Our target was a cupin domain-containing protein from Phenylobacterium: MTKLFPLAAALALLAAPAAAQAPPGAIAKPVAVIDTTMSGQPILLPQGPMQVTVTETTLPAGGAIAAHKHPFPRYAHIQEGALEVTNLDTGTVQVLRAGMFAVESRDQWHRAVALDGKPARLLVIDQAPPGQANIVRKPP

We started from this minibinder: MSEEEKEARKTRDEIIKAMDELIEKFKKLAKTDKTAKVLLAHLENAKEQLKENAAMFFKKGDLDGLKALFAIGKDAVESFKEQLAEVEK

Here is the predicted structure of the unmutated complex.
């Protein structure tokens, strides 16, 4: 039952200090394997041509993202800091920290705030029909 | 209002003016360019995020938060300028 990979040996691989060892080839490590959104919805992809928009969202310490939702798929990788995400439709609160990847909840109101008195930075990927932004701001 | 608060409000207004100028350019392109249309929506959202977070930091008297926010806002403006140049060919 031990799932121990001797990967450390393979990883340390032959990168002896001055070894000009040409390959080893690429080594992929998993970051995440995800089959539901943050709120537990199935991941359903829209049909038709999509436009992918990649943005970097940066919050200063204490910064916030007001309530909004995404009618199409959005993915986020937390690159720095931490966010508290409040889902206003389900009432759940989740913390996303540097290194985590999330499939954001589809079409549910949520808001976020940077945690720990530190800035937060995310790489955000939107998949939406061409010419259509994937952000709907909650009215006051 | 303190002199520091007056200067911060001026800085916010300068960033918003730069965003508004870009918004007008993207609005013209968005009539026929789908990428410009998406960029316009993201820029309008960034402008609202700047305004909302600035209002929060002003209410708290958090000048360090304002300084950090404005650096982020200025960087975002430069990124939108780069994207505008790509769309304009």
């Amino acid at each position: 039952m031990t799932k121990l990979f001797p990967l450390a040996a393979a990883l340390a691989l032959l990168a002896a200090p001055a070894a000009a060892q040409a390959p080893p080839g690429a080594i992929a490590k998993p970051v995440a394997v995800i089959d539901t959104t943050m709120s537990g919805q199935p991941i359903l992809l829209p049909q038709g041509p999509m436009q992918v928009t990649v943005t970097e969202t940066t919050l200063p310490a204490g910064g916030a993202i007001a309530a909004h939702k995404h009618p199409f798929p959005r993915y986020a990788h937390i690159q720095e800091g931490a966010l508290e995400v409040t889902n206003l439709d389900t009432g759940t609160v989740q913390v996303l920290r540097a290194g985590m990847f999330a499939v954001e909840s589809r079409d549910q109101w949520h808001r976020a705030v940077a945690l720990d008195g530190k800035p937060a930075r995310l790489l955000v990927i939107d998949q939406a029909p061409p010419g259509q932004a994937n952000i709907v701001r909650k009215p006051p | 209002m303190s002199e520091e608060e007056k200067e911060a409000r001026k800085t916010r207004d300068e960033i918003i003016k730069a965003m508004d100028e870009l918004i007008e350019k993207f609005k013209k392109l968005a009539k026929t360019d789908k990428t410009a249309k998406v960029l316009l929506a993201h820029l309008e959202n960034a402008k609202e995020q700047l305004k909302e977070n600035a209002a929060m930091f002003f209410k708290k008297g958090d000048l360090d938060g304002l300084k950090a926010l404005f650096a982020i806002g200025k960087d975002a403006v430069e990124s939108f300028k780069e994207q505008l140049a790509e769309v304009e060919k």

Every structure and binding verdict here comes from computation, not experiment.

## Round 1: E52A

E52A was evaluated for its effect on binding, and the prediction was strongly unfavorable. The glutamate, on binder helix 2, had formed a salt bridge with the target's R137. Alanine left no reliable pose, suggesting that this charge pair helped position the binder.

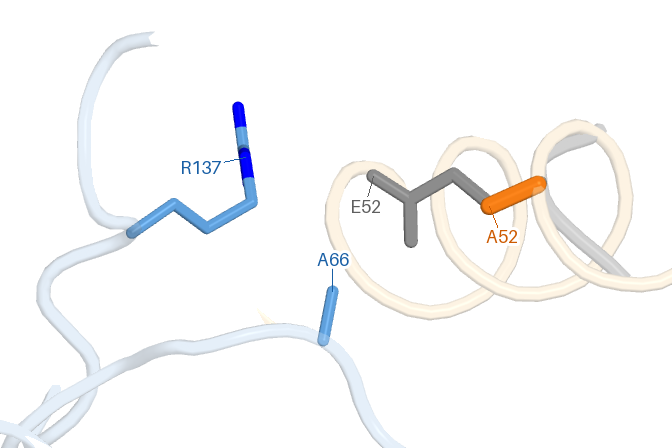
E52A beside target A66 and R137, with the old side chain gray, the new one orange and target residues blue. In every panel, a dashed line is a polar contact in that particular model; the text follows the consensus of the predictions, so the two can differ.

## Round 2: V38T, H42Y

A quick look at V38T with H42Y: they seemed to help predicted binding. On helix 2, valine had rested against target T53, G131 and Q132. Threonine, similar in size but polar, hydrogen-bonded to target Q51 and the G131 backbone. Histidine had touched only target T53, whereas the longer tyrosine also reached T55 and A133, hydrogen-bonding to D126 and the A133 backbone.

Both hydroxyls thus found polar partners, though we could not divide the credit. This design became the parent, the running best on which later changes were made.

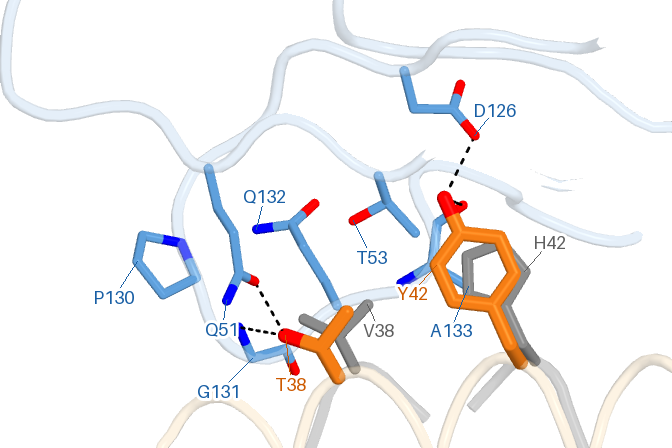
H42Y and V38T among target Q51, T53, D126, G131 and A133.

## Round 3: I72R

With I72R introduced, the computed verdict was severe impairment. Isoleucine on helix 3 had lain against target T58 and P60, and arginine gave no dependable pose. A long, charged side chain probably suited that largely nonpolar contact poorly.

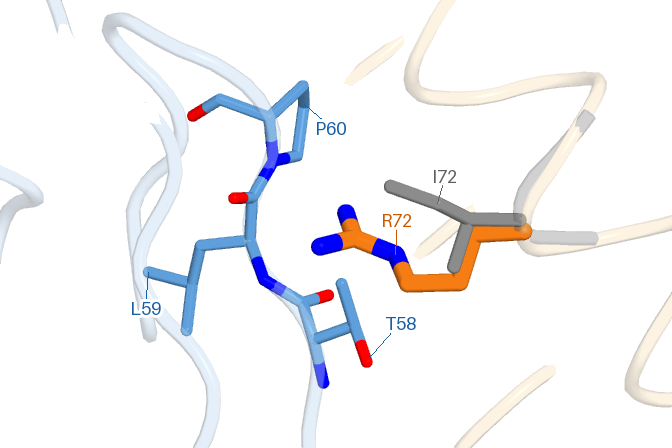
I72R laid onto the parent's pose, near target T58, L59 and P60.

## Round 4: Y42F, N45Y, E52S, L69V

These four changes were assessed together, and the prediction was very unfavorable. Phenylalanine kept the ring's packing but, lacking a hydroxyl, lost the hydrogen bonds to target D126 and A133. The target's R137 lost both its hydrogen bond to binder N45 and its salt bridge, while valine still touched target P60. With packing largely preserved, the polar losses were the likely cause.

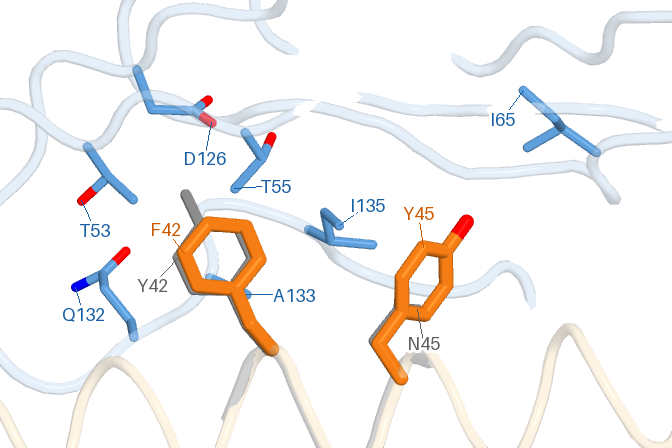
Y42F and N45Y with target T53, T55, D126, A133 and I135.

## Round 5: E48L, E52F, A68S, I72V

In brief, this set seemed to hurt modelled binding badly. Leucine still lay against target R137, but phenylalanine traded the salt bridge for contact with target A66 and A64. On helix 3, serine only grazed target P60, as alanine had, and valine lost it. The new nonpolar contacts apparently could not make up for the losses.

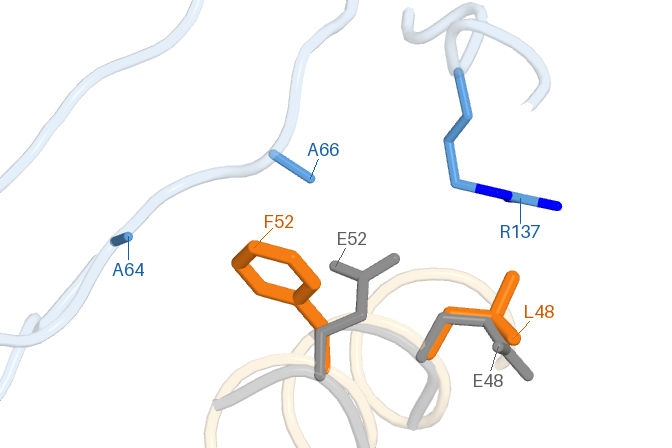
E52F and E48L near target A64, A66 and R137.

## Round 6: K34R, E48D

When K34R and E48D went in, the predicted verdict was impairment. On helix 2, arginine touched target P130 as lysine had, and aspartate stayed against target R137 while adding a salt bridge. The contacts did not explain the decline.

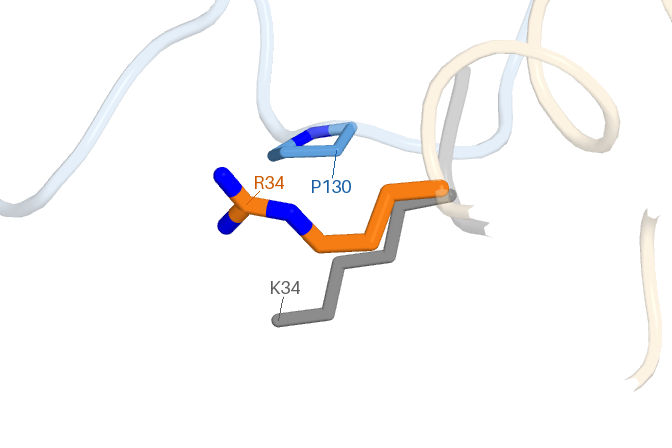
K34R beside target P130.

## Round 7: Y42W, N45Q, Q49E, N53Q

These helix 2 changes were evaluated, and the computed call was strongly unfavorable. Binder Y42, N45 and N53 had hydrogen-bonded to target D126, R137 and A64 respectively, while Q49 was marginal. No credible pose remained, perhaps because larger replacements could not reproduce that geometry.

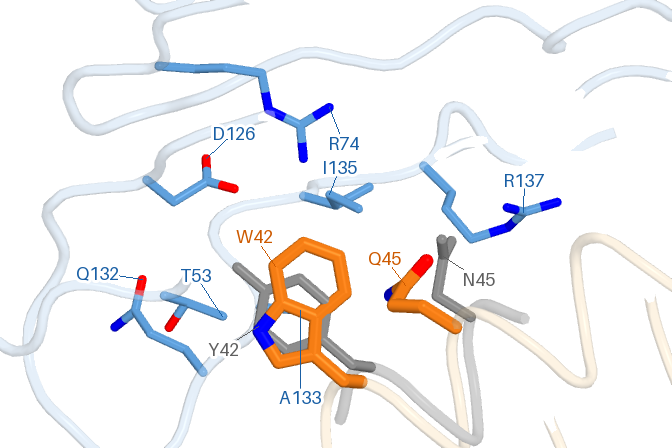
Y42W and N45Q among target T53, R74, D126, I135 and R137.

## Round 8: A41K, Y42I

A quick pass on A41K with Y42I: predicted binding appeared to suffer greatly. Lysine added target G131 to alanine's contacts with Q132 and A133. Isoleucine kept target T53 and T55 but lost A133 and D126. Either the missing hydrogen bonds or the bulk beside the target's loop could have been responsible.

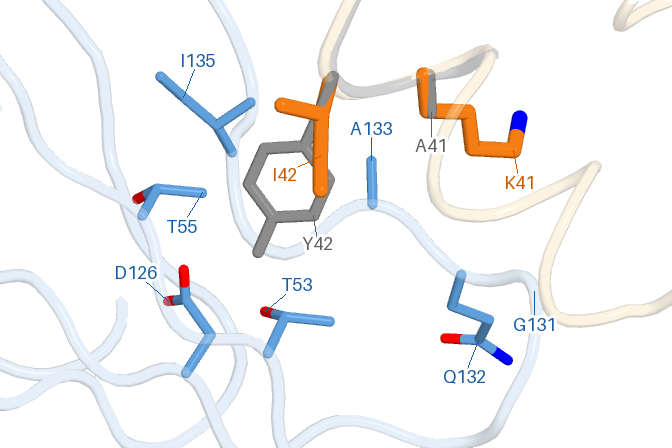
Y42I and A41K with target T53, T55, D126 and G131 to A133.

## Round 9: K34L, A41S

With K34L and A41S, the verdict was essentially no change in predicted binding. Leucine took over lysine's contact with target P130, and serine, still small, kept alanine's with target Q132 and A133. The round 2 design remained the parent.

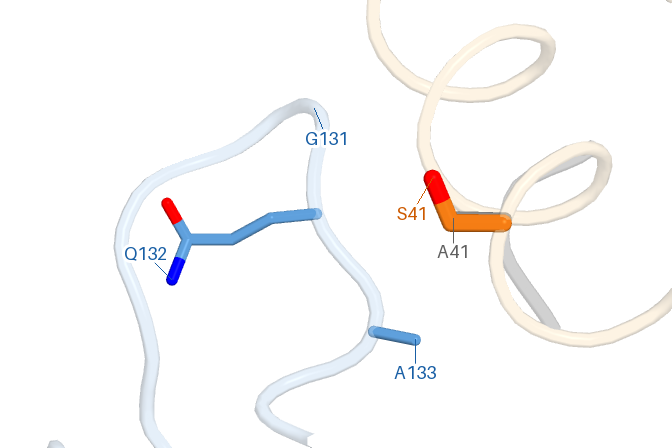
A41S beside target G131, Q132 and A133.

## Round 10: T35Y, T38Y, N53H, A68I

This group was assessed, and the prediction was heavily unfavorable. Both threonines had hydrogen-bonded to target Q51, and the asparagine to the target's A64 backbone, while alanine had skimmed target P60. Every replacement was bigger, so crowding may explain why the binder could not be placed reliably.

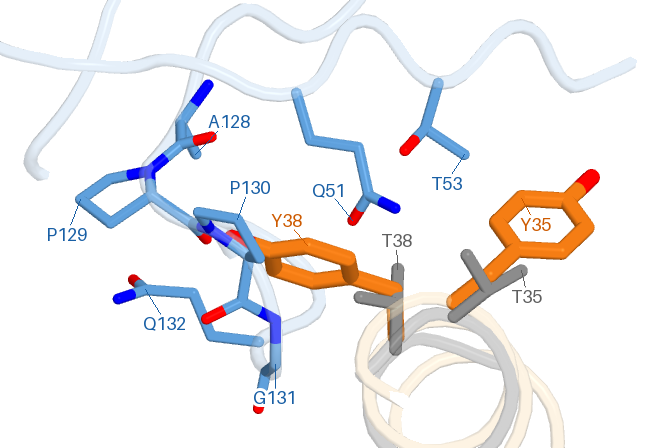
T38Y and T35Y laid onto the parent's pose, near target Q51, T53, P130 and G131.

## Round 11: A41G

The short reading of A41G: it seemed to help computed binding. Alanine had pressed against target Q132 and A133, whereas glycine scarcely met A133. But look at the neighbors. Binder T38 gained packing against target G131 and a hydrogen bond to the Q132 backbone, and binder Y42 switched its backbone partner from target A133 to N134.

Glycine usually costs helix stability, but removing the methyl group plausibly let helix 2 settle closer to this loop. This became the parent.

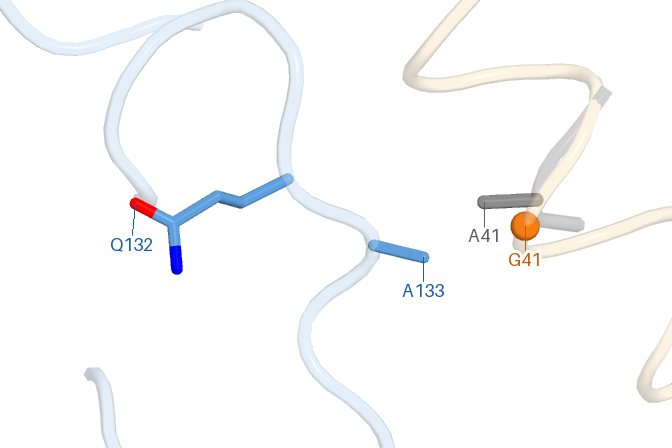
A41G beside target Q132 and A133.

## Round 12: Q49L

Once Q49L was introduced, the modelled verdict was no real change. Glutamine on helix 2 had brushed target I65 and R137, and leucine settled against I65. That hydrophobic match brought no evident gain, and the parent stayed.

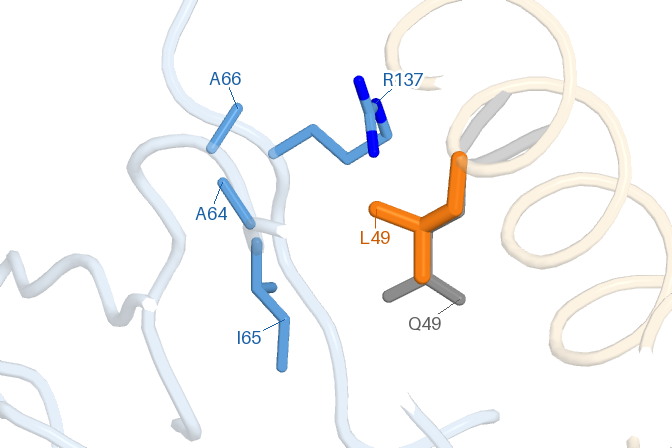
Q49L among target A64, I65, A66 and R137.

## Round 13: N45L, F57L, G65A, L69F

These changes were evaluated, and the predicted effect was strongly unfavorable, with no trustworthy pose. Binder N45 had touched target I135 and hydrogen-bonded to R137, a bond leucine's side chain cannot make. The other positions had surrounded target P60, so a disturbed fit there may also have contributed.

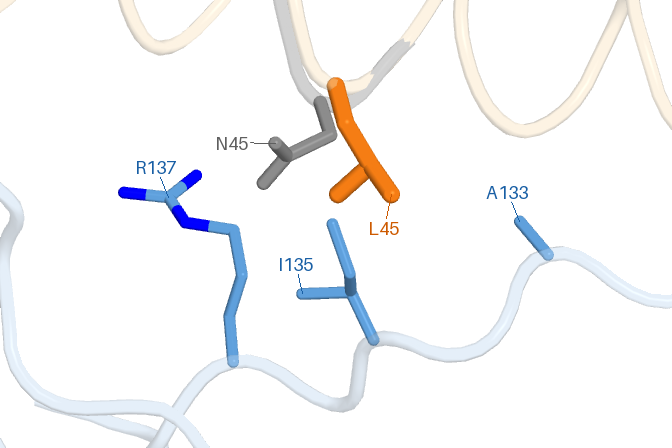
N45L near target A133, I135 and R137.

## Round 14: E48D

A quick check of E48D alone: it seemed neutral for predicted binding. The shorter acid kept glutamate's contact with target R137 and again added a salt bridge. That may have been redundant with binder E52 already paired there, and the change was not kept.

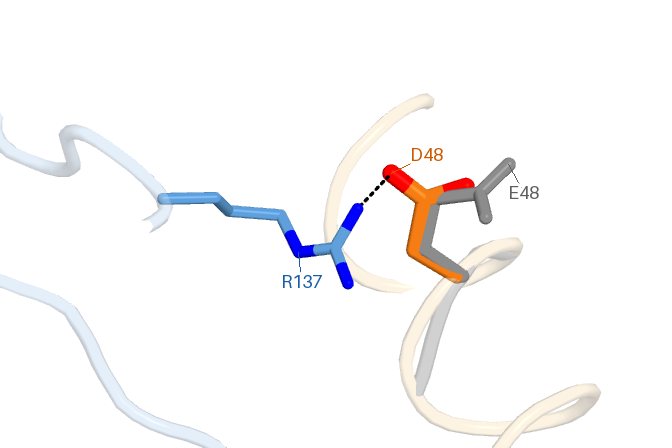
E48D beside target R137.

## Round 15: K37N

With K37N in place, the computed verdict was little change. Lysine on helix 2 had leaned on target G131, and asparagine hydrogen-bonded to its backbone instead. It looked like an even trade, and the parent stood.

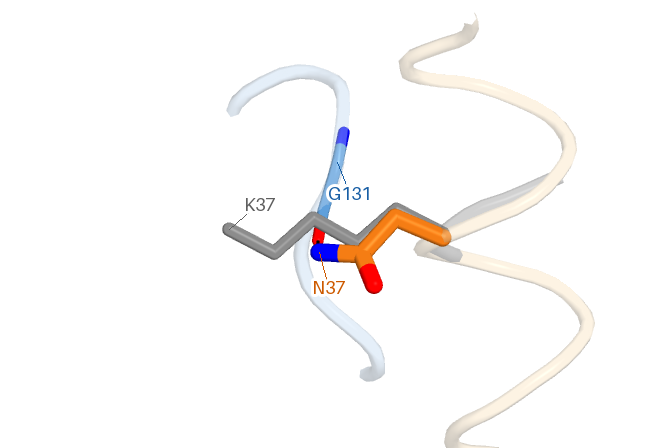
K37N beside target G131.

## Round 16: N45Q, E48A

N45Q and E48A were assessed as a pair, and the prediction was sharply unfavorable. Both original residues had contacted target R137, with the asparagine also touching I135. No convincing pose emerged, possibly because lengthening one side chain and trimming the other spoiled the fit around that arginine.

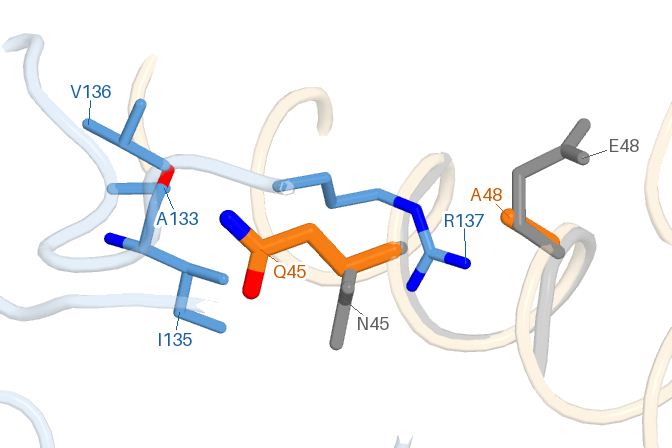
N45Q and E48A laid onto the parent's pose, near target I135 and R137.

## Round 17: T35F, E52R, N53S, M56A

In short, this set appeared very damaging to modelled binding. The first three positions had made polar contacts with target Q51, R137 and A64, while methionine hardly reached target G62 and G63. The pose became uncertain, and repulsion between the new arginine and target R137 was one plausible contributor.

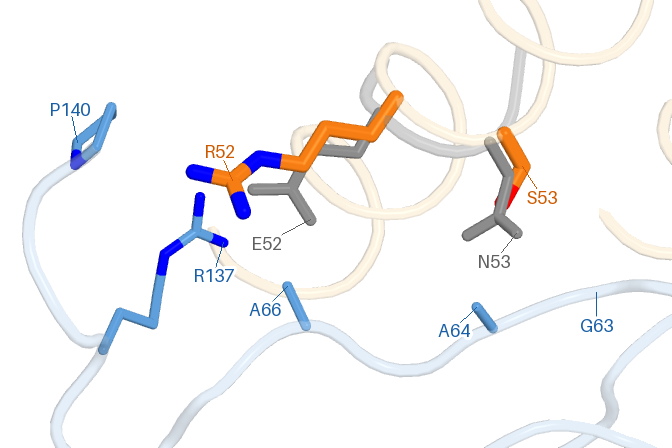
N53S and E52R with target G63, A64, A66 and R137.

## Round 18: K34R, K37E, Q49L, L50V

When these helix 2 changes were introduced, the predicted verdict was improvement. Arginine kept target P130 but lost G131, glutamate retained lysine's contact with G131, and the new leucine met target I65. Position 50 had no lasting contact either way, and binder T38 lost its bond to target Q132.

The contacts offered no clear explanation, and Q49L alone had been neutral. All four changes passed into the new parent.

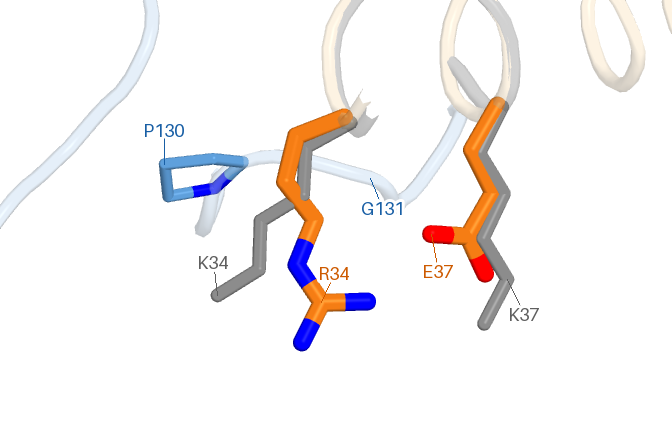
K34R and K37E beside target P130 and G131.

## Round 19: E37K, Y42L, A68D, I72V

This combination was evaluated, and the computed call was strongly unfavorable. Lysine still met target G131, and aspartate, like alanine, only grazed target P60. Leucine, however, lost tyrosine's hydrogen bonds and touched only target A133, while valine held target T58 but lost P60. Those losses were the likeliest explanation.

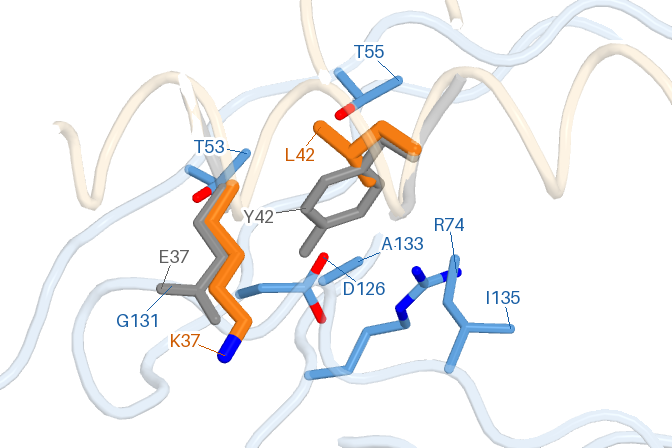
Y42L and E37K among target T53, T55, D126, G131, A133 and I135.

## The resulting design

The best design overall came from round 18: MSEEEKEARKTRDEIIKAMDELIEKFKKLAKTDRTAETLLGYLENAKELVKENAAMFFKKGDLDGLKALFAIGKDAVESFKEQLAEVEK

It carried K34R, K37E, V38T, A41G, H42Y, Q49L and L50V, and was predicted to bind far better than the start, with a confidently modelled interface.

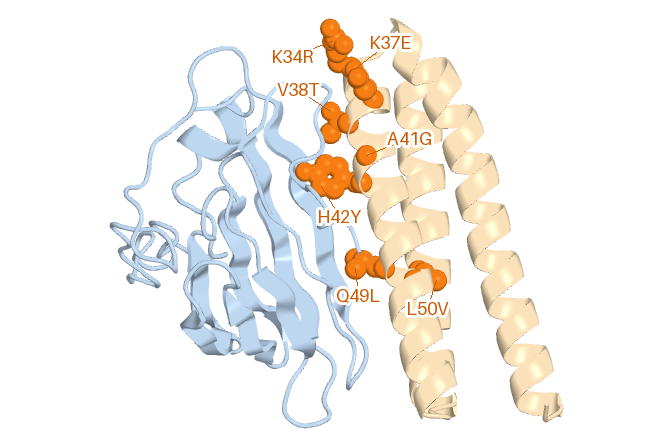
The whole final complex, with the target pale blue, the binder pale orange and side chains that differ from the start as orange spheres.

So what did this target want? The predictions favored a tyrosine at binder position 42, its ring against target T53, T55, A133 and I135, with hydrogen bonds to D126 and the N134 backbone. Every variant replacing it fared far worse, although each carried other changes. Nearby, they favored small residues: threonines at 35 and 38 to bond with target Q51, and glycine at 41.

Further along helix 2, the better designs kept N45 against target I135, N53 bonded to the target's A64 backbone, and acids at 48 and 52. Removing binder E52 alone was very costly at the start, although neither its salt bridge nor N45's hydrogen bond to target R137 appeared among the final contacts. Around target P60, these designs kept the binder's hydrophobic F57, L69 and I72.

Binder positions 34, 37 and 49 were more forgiving. The predictions argued against arginine at 72 and, less directly, against bulk at 35, 38 and 41 or giving up polar partners for packing alone.